A tryptophan sits on a helix of a GntR family transcriptional regulator from Roseobacteraceae, offering a broad aromatic ring among charged neighbours. It marks one end of the site where a 94-residue minibinder meets this target.

The target sequence: MVSQISVDQFLSIFELRSALEPFAIRLAHQRKPVDAAKQAQDMLKRGWNAVASKDVSLQINLDYEFHEMIYGWAGNPAIRDTMRTNWNHIRRSMGVVLRRGVASKTSWEEHDRIIAALMRSDVELAEDEMRQHIERAQEKTAALLSEC

The starting binder: SDDDEEARDVVRHNKRVAEDFLEYFEESGQISRRDARRGERILKRLDDGERKYRRIMEKFFRFLAENVDIKNPDLKEFFYLRADWLEERLEEVD

Modelled complex:
């Protein structure tokens, strides 16, 4: 059972993500390692395999790992630490969404578009794709939580 | 079946990604008009319901890697890695 306090905290965290994660993309563009393309393709491959397996716990962990990869590339420890603190709340709500089968393939399509924009050095598109990704996730999660 | 639905989803997604890249390269002048037409013909085979979709997408990403001006080596490597992943999936299925 999700309390009203947990819902409010969850929505507040999505607002924070909407500000920080597009900025993390801009820093990642500047700072990503020489093997970023390999890291990204390996992550996307694992994500698609997890969708096919229908293993919800693995899907949640890999979604976290995708965003963590971006935070690592951004090279700003404050962003990484802030987002780690908040992932426990996000992870709990993801369990509700993913058990309902609502968004797993779409999320990895969105991850792929973010990466594709980064790989062609289109920073503004990559930021916009990340922002939209977070907004869609917020909307889906908020809708499901309000049904409770 | 679940395998058929997954295959259609992967094809749809990769086709959209491929179309976005082809448009980007044509608009930015990184691919010749002739090579852009070749790329379009490869993608049209997916519209004809080609069941070897992974082979087609593997060939398309290698085509991009070989025919795009090497201004962005990260993108070139990404295309080869994507093609390798699609080739690997062909071996797993076959």
């Amino acid at each position: 059972m999700v309390s009203q306090i947990s819902v409010d905290q969850f929505l507040s965290i999505f607002e924070l993500r909407s500000a920080l994660e597009p900025f993390a993309i801009r820093l990642a563009h500047q700072r990503k390692p020489v093997d970023a393309a390999k890291q990204a393709q390996d992550m996307l491959k694992r994500g698609w395999n997890a969708v096919a397996s229908k293993d919800v716990s693995l899907q949640i962990n890999l979604d976290y790992e995708f965003h963590e990869m971006i935070y690592g590339w951004a090279g700003n420890p404050a962003i990484r630490d802030t987002m780690r603190t908040n992932w426990n709340h996000i992870r709990r709500s993801m369990g509700v969404v993913l058990r309902r089968g609502v968004a797993s393939k779409t999320s990895w399509e969105e991850h792929d578009r973010i990466i594709a924009a980064l790989m062609r050095s289109d920073v503004e598109l990559a930021e916009d794709e990340m922002r939209q990704h977070i907004e869609r996730a917020q909307e889906k999660t908020a809708a499901l939580l309000s049904e409770c | 079946s679940d395998d058929d639905e997954e295959a259609r989803d992967v094809v749809r997604h990769n086709k959209r990604v491929a179309e976005d890249f082809l448009e980007y390269f044509e608009e930015s002048g990184q691919i010749s008009r002739r090579d852009a037409r070749r790329g379009e013909r490869i993608l049209k085979r997916l519209d004809d319901g080609e069941r070897k979709y992974r082979r087609i997408m593997e060939k398309f990403f290698r085509f991009l890697a070989e025919n795009v001006d090497i201004k962005n080596p990260d993108l070139k490597e990404f295309f080869y890695l994507r093609a390798d992943w699609l080739e690997e999936r062909l071996e797993e299925v076959d």

Every structure and outcome here comes from comparing computer predictions, and nothing is measured.

That tryptophan is the target's W48. Nearby, target L44, I115 and M119 form a hydrophobic patch, bordered by polar residues such as Q41, D112 and R120. The binder lays its helix 4 across the patch, with helix 1 alongside. Each variant is built on the best design so far, called the template, and compared with it.

If I introduce Q30R, does predicted binding go down?

Result: Yes, it drops. Q30 sits in a binder loop with no lasting contact to the target, yet with arginine there the binder can no longer be placed reliably. The contacts don't explain why.

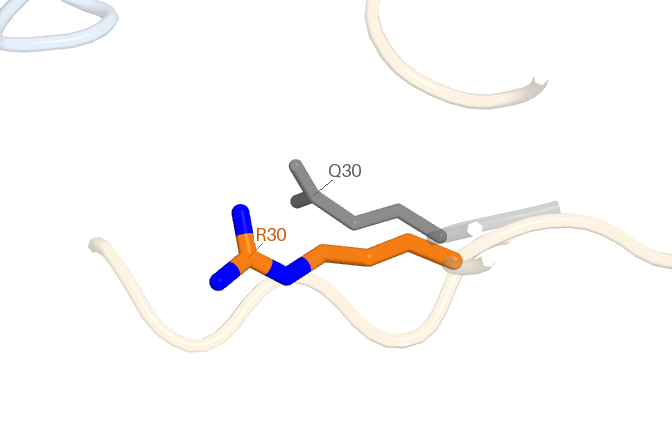
Q30R, with the old side chain in gray and the new in orange; target residues, blue in close-ups, are too distant to appear here. Here and below, any dashes link polar atoms that lie close in one sampled model; the text counts only contacts that most of the models share.

Is predicted binding better after L75W, or not?

Result: It's worse. L75, on the binder's helix 4, rests against target M119 and R120, and with tryptophan the docking becomes uncertain. A bulky double ring may not fit where the compact leucine does.

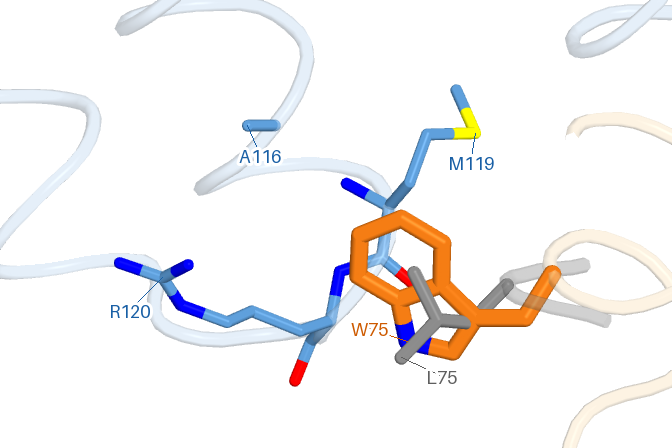
L75W beside target A116, M119 and R120.

Should K52G go into the affinity-maturation round?

Result: Yes, it is predicted to boost binding greatly, and this variant becomes the template. Neither lysine nor glycine at this binder loop position keeps in touch with the target, and elsewhere binder H13 stops leaning on target W48, so the contacts don't account for the gain. Glycine allows backbone angles that other residues find awkward, which might ease the loop.

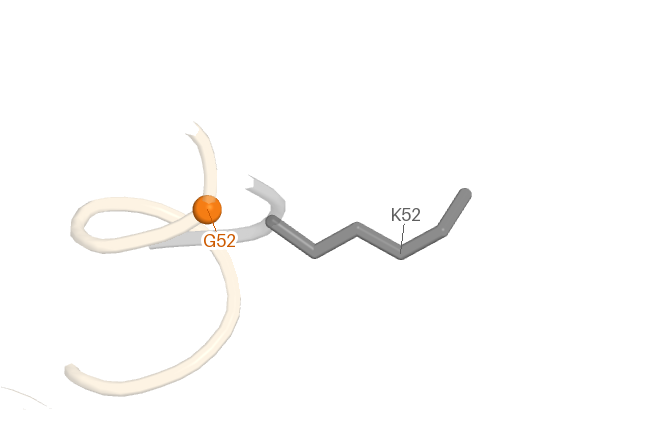
K52G, with no target residue near enough to show.

How does the variant with P73E and W85F stack up against the template?

Result: Far behind it on predicted binding. Both substitutions are on helix 4. Position 73 stays clear of the target, while the smaller ring at 85 keeps target K45 but loses W48. That lost aromatic contact could matter, as could removing a proline from the start of the helix, and this variant alone can't separate them.

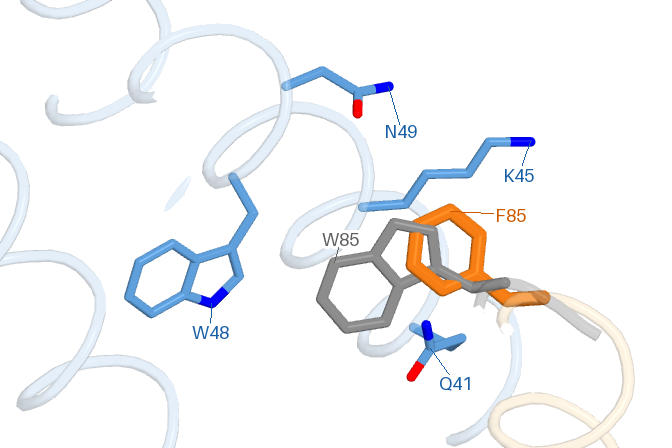
W85F among target Q41, K45, W48 and N49.

What is the verdict on H13Y with E77Q?

Result: Strongly detrimental, as modelled. On helix 1, tyrosine still lies against target E109 and D112, but the histidine's hydrogen bond to D112 is gone. On helix 4, position 77 goes from grazing target K38 to resting on A37. The longer tyrosine may put its polar tip in the wrong place for D112, though E77Q could share the blame.

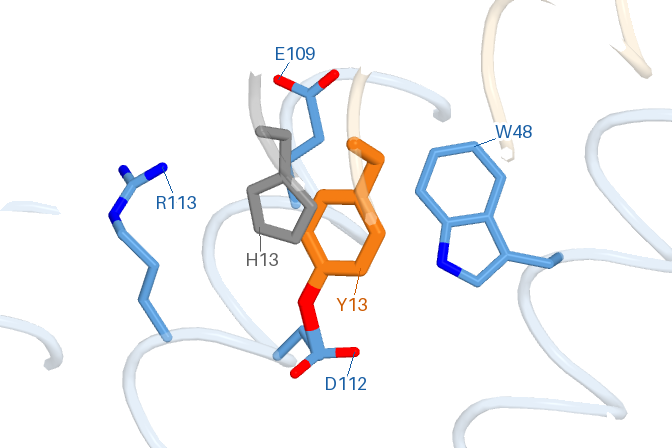
H13Y with target W48, E109, D112 and R113.

A quick check on W85F alone: gain, loss, or wash?

Result: A predicted loss. Phenylalanine touches target K45 and W48 just as tryptophan does, so the contacts offer no clear cause, though the smaller ring may cover them less well in this template. The drop is milder than with P73E included, which suggests that P73E does harm of its own in that pair.

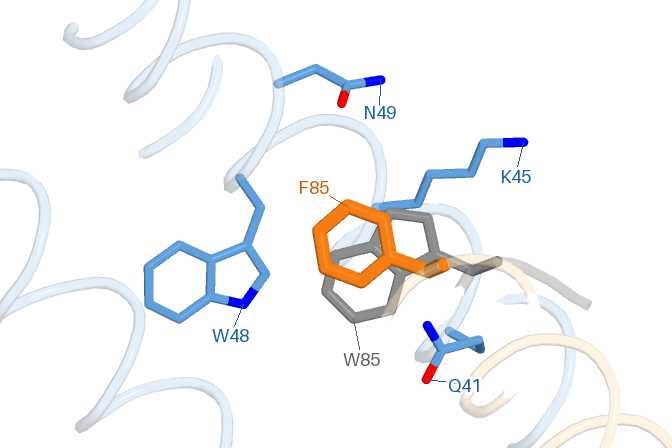
The single substitution W85F near target Q41, K45, W48 and N49.

If I introduce L81Y and R82F together, does modelled binding go down?

Result: Yes, it drops sharply. In the template, these helix 4 neighbours do different jobs: L81 lies along target K38 and Q41, while R82 hydrogen-bonds to Q41 and forms a salt bridge with target D112. The variant has no dependable binding mode. Phenylalanine can't supply arginine's polar interactions and tyrosine may crowd the leucine's spot, so either could be responsible.

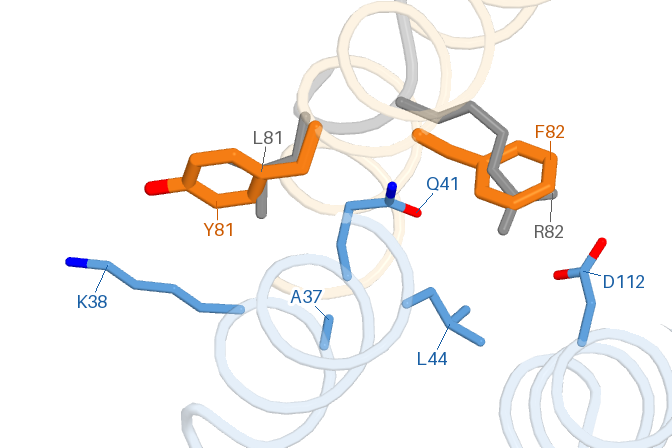
L81Y and R82F, laid onto the earlier design's pose, with target A37, K38, Q41, L44 and D112.

Is computed binding better after F78W and W85I, or not?

Result: It's much worse, and the binder's position becomes unclear. In the template, F78 on helix 4 nestles against target L44, I115 and M119 and also reaches A37 and Q41. Tryptophan may be too large for that space, while isoleucine at 85 takes away the flat ring facing target K45 and W48. Their effects can't be told apart.

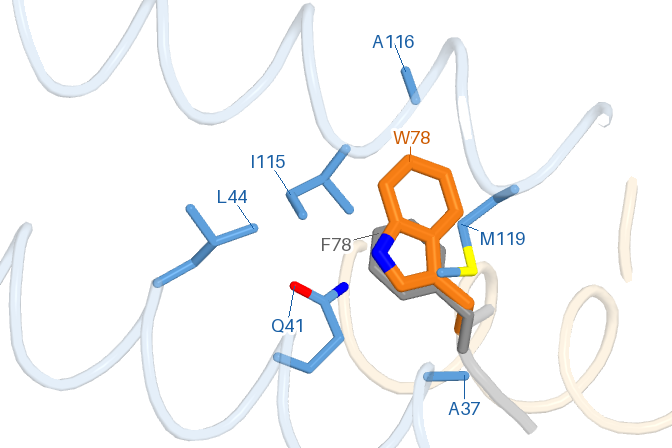
F78W amid target A37, Q41, L44, I115, A116 and M119.

Should W85F and E87L go into the affinity-maturation round together?

Result: Yes, the pair gives a large predicted boost and joins K52G in the template. Binder F85 keeps target K45 and W48 and now reaches Q41 as well. On helix 1, H13 shifts its packing from target E109 and D112 to W48, and binder F21 lets go of target A116.

Since W85F alone is a loss on the same template, E87L makes the difference, at least alongside F85. Yet position 87, also on helix 4, has no persistent target contact before or after. Leucine may steady the helix or its fit within the binder, adjusting the interface indirectly. Whether it would also help with W85 is untested.

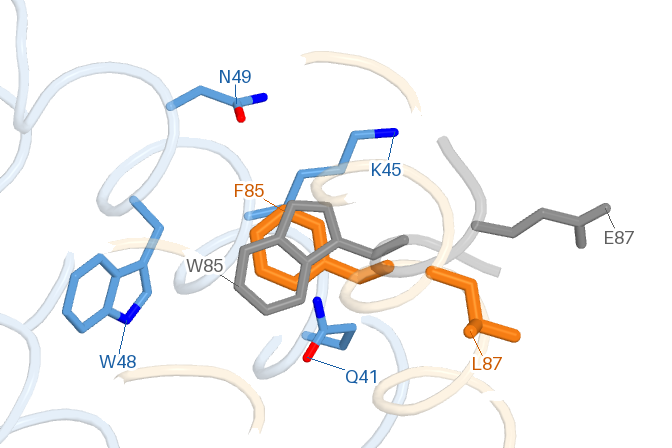
W85F and E87L, with target Q41, K45, W48 and N49.

How does L81A stack up against the new template?

Result: Far behind it on expected binding. Binder L81 lies against target K38 and Q41, and trimming it to alanine leaves no trustworthy docking. Lysine and glutamine have polar tips but hydrocarbon stems, which leucine can cover and alanine is probably too short to reach.

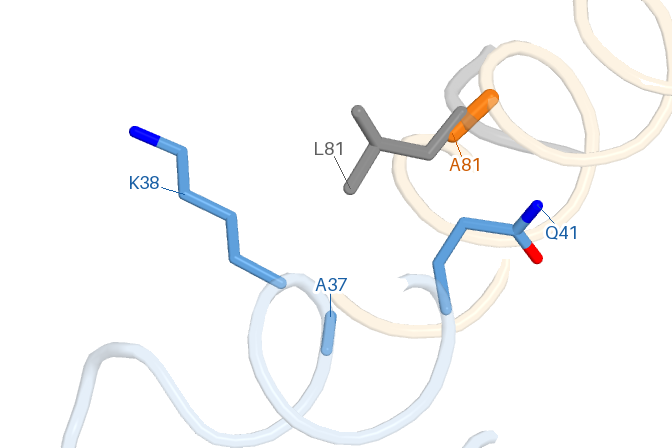
L81A next to target A37, K38 and Q41.

What is the verdict on Y24W?

Result: Detrimental to predicted binding. Either ring at this helix 1 position rests on target R120. With tryptophan, however, binder D20 loses its salt bridge to R120, and binder N72 loses its hydrogen bond to the backbone of target M119. The larger ring seems to keep its own contact at its neighbours' expense.

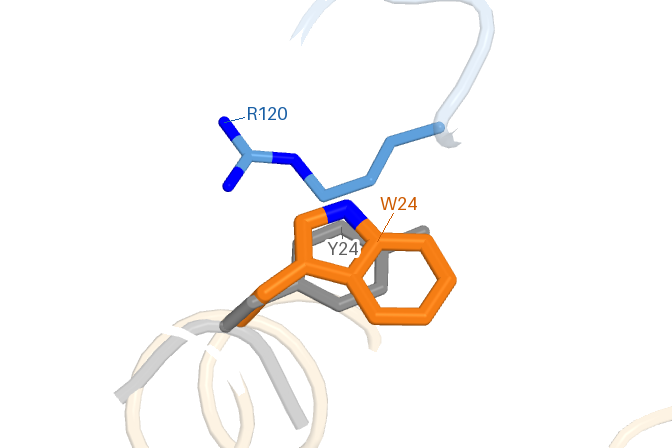
Y24W alongside target R120.

A quick check on H13M with Y24M: gain, loss, or wash?

Result: A heavy predicted loss. In the template, binder H13 sits against target W48 and hydrogen-bonds to W48 and D112, while binder Y24 lies on target R120. With methionines at both helix 1 positions, no convincing complex emerges. Flexible, nonpolar chains are plausibly poor stand-ins for rigid, polar rings, though neither substitution is tested alone.

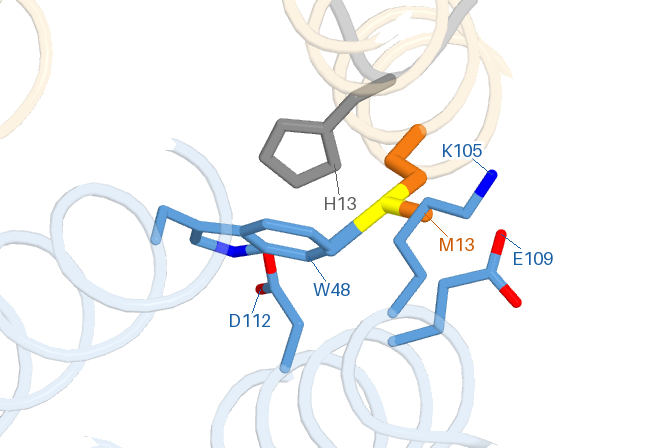
H13M with target W48, K105, E109 and D112.

If I introduce R16Y, does predicted binding go down?

Result: Yes, it falls a long way. R16 on helix 1 forms a salt bridge with target E109, which tyrosine trades for contact with target R113. The effects spread: binder H13 slips from target W48 back to E109 and D112, binder F21 returns to target A116, and binder F85 loses target Q41. This reverses the rearrangement seen with W85F and E87L, suggesting that the salt bridge helps hold that fit.

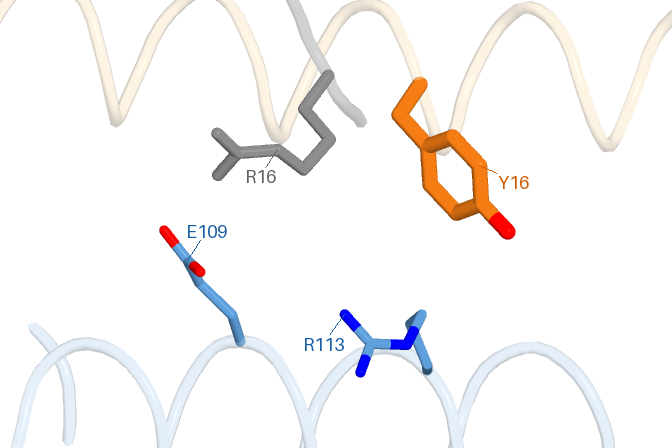
R16Y near target E109 and R113.

Is modelled binding better after E6D and D20E, or not?

Result: It's far worse, although both helix 1 substitutions preserve charge. Position 6 merely brushes the target, at A52 before and K54 after. Binder D20 has a salt bridge with target R120, whereas the longer glutamate only skims R113 and R120. That lost bridge is the likelier cause, though E6D can't be ruled out.

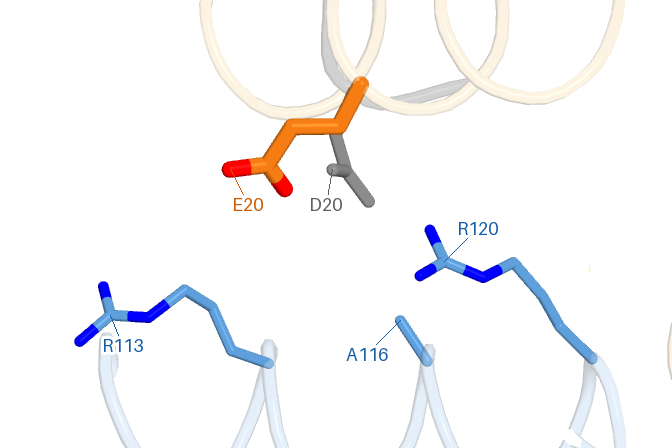
D20E beside target R113, A116 and R120.

Should F78L and F85M go into the affinity-maturation round?

Result: No, together they are predicted to undermine binding badly. In the template, binder F78 fits against target Q41, L44, I115 and M119, and binder F85 against target Q41, K45 and W48. Without these rings, the binder's placement is in doubt. Both replacements are still hydrophobic, so size or flatness probably matters at one position or both.

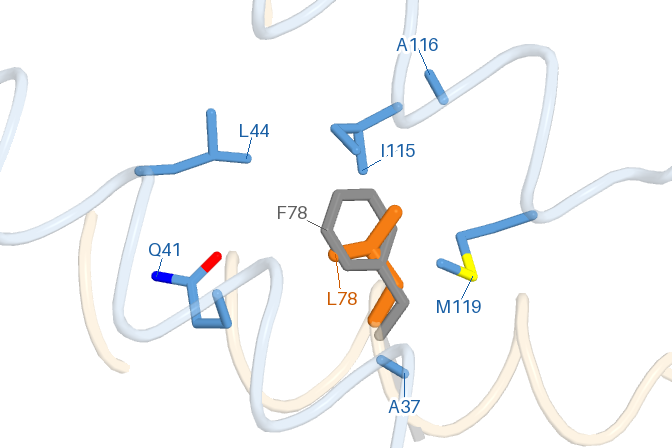
F78L among target A37, Q41, L44, I115, A116 and M119.

How does the variant with L75I and E77R stack up against the template?

Result: Far behind it on computed binding, with no settled docking. In the template, these helix 4 residues both touch the target, L75 at M119 and R120, and E77 at A37. Isoleucine branches closer to the backbone and may fit less well, while arginine brings positive charge near target K38. Either or both could explain the drop.

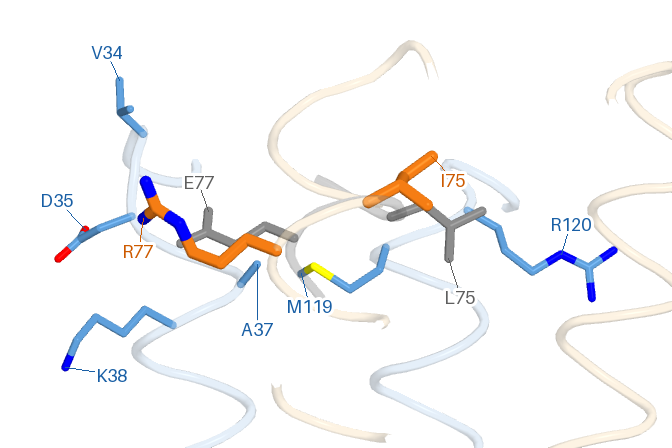
E77R and L75I with target V34, D35, A37, K38, M119 and R120.

What is the verdict on V17T with R82K?

Result: Severely detrimental to predicted binding, and the complex can't be modelled with confidence. In the template, V17 on helix 1 only grazes target D112, while binder R82 forms a salt bridge with D112 and both lies against and hydrogen-bonds to target Q41. Lysine keeps the charge but may be unable to span those partners as arginine's broad tip does. The polar threonine could also disturb local packing.

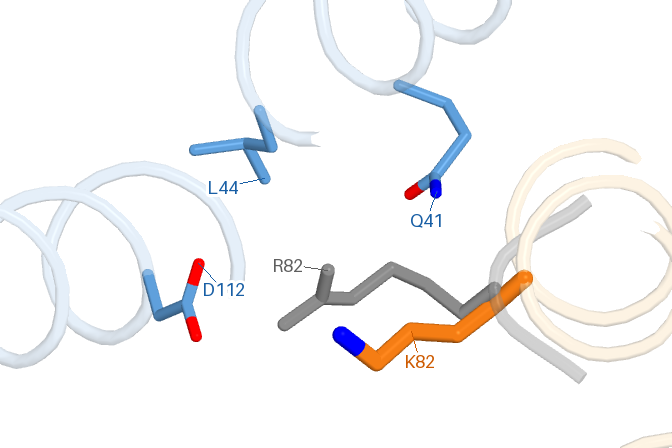
R82K with target Q41, L44 and D112.

The best design overall carries K52G, W85F and E87L. It is predicted to bind far better than the starting binder, and its interface is modelled with confidence.

Its sequence: SDDDEEARDVVRHNKRVAEDFLEYFEESGQISRRDARRGERILKRLDDGERGYRRIMEKFFRFLAENVDIKNPDLKEFFYLRADFLLERLEEVD

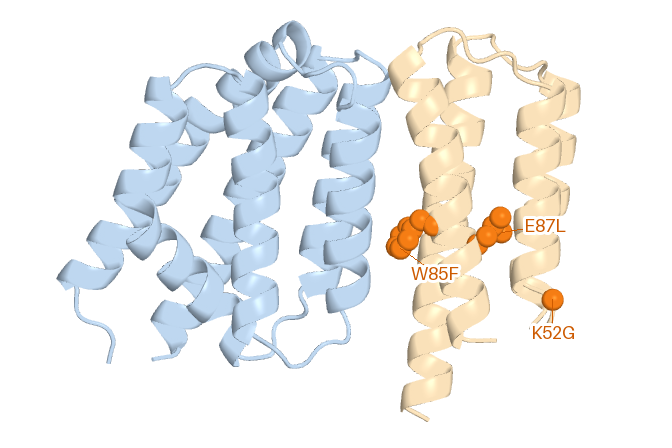
The whole final complex, with the target in pale blue, the binder in pale orange, and the substitutions K52G, W85F and E87L as orange spheres.

So what does this target want from a binder? The predictions favor a hydrophobic stripe along helix 4: leucine at 75 against target M119 and R120, phenylalanine at 78 on the L44, I115 and M119 patch, leucine at 81 along K38 and Q41, and an aromatic ring at 85 against K45 and W48. Phenylalanine comes out ahead at 85 only when paired with leucine at 87. That leucine and the loop glycine at 52 are favored even though both lie off the interface.

Around the stripe, the predictions favor closely matched polar partners. Binder R82 links target Q41 and D112, binder H13 links target W48 and D112, and binder R16 pairs with target E109. The binder's D20 and Y24 share target R120, while its N72 holds the backbone of target M119 and also S121. The salt bridges from binder D9, D74 and E88 to target K105, K32 and K45, respectively, are untested.

The clearest things to avoid, because each is tried alone, are tryptophan at binder position 24 or 75, alanine at 81, tyrosine at 16 and arginine at 30. The case for keeping H13, D20, F78 and R82 rests on paired substitutions and is less certain. Still, even conservative pairs fare badly, so the predictions seem to favor side chains that match this surface in length and shape as well as in charge.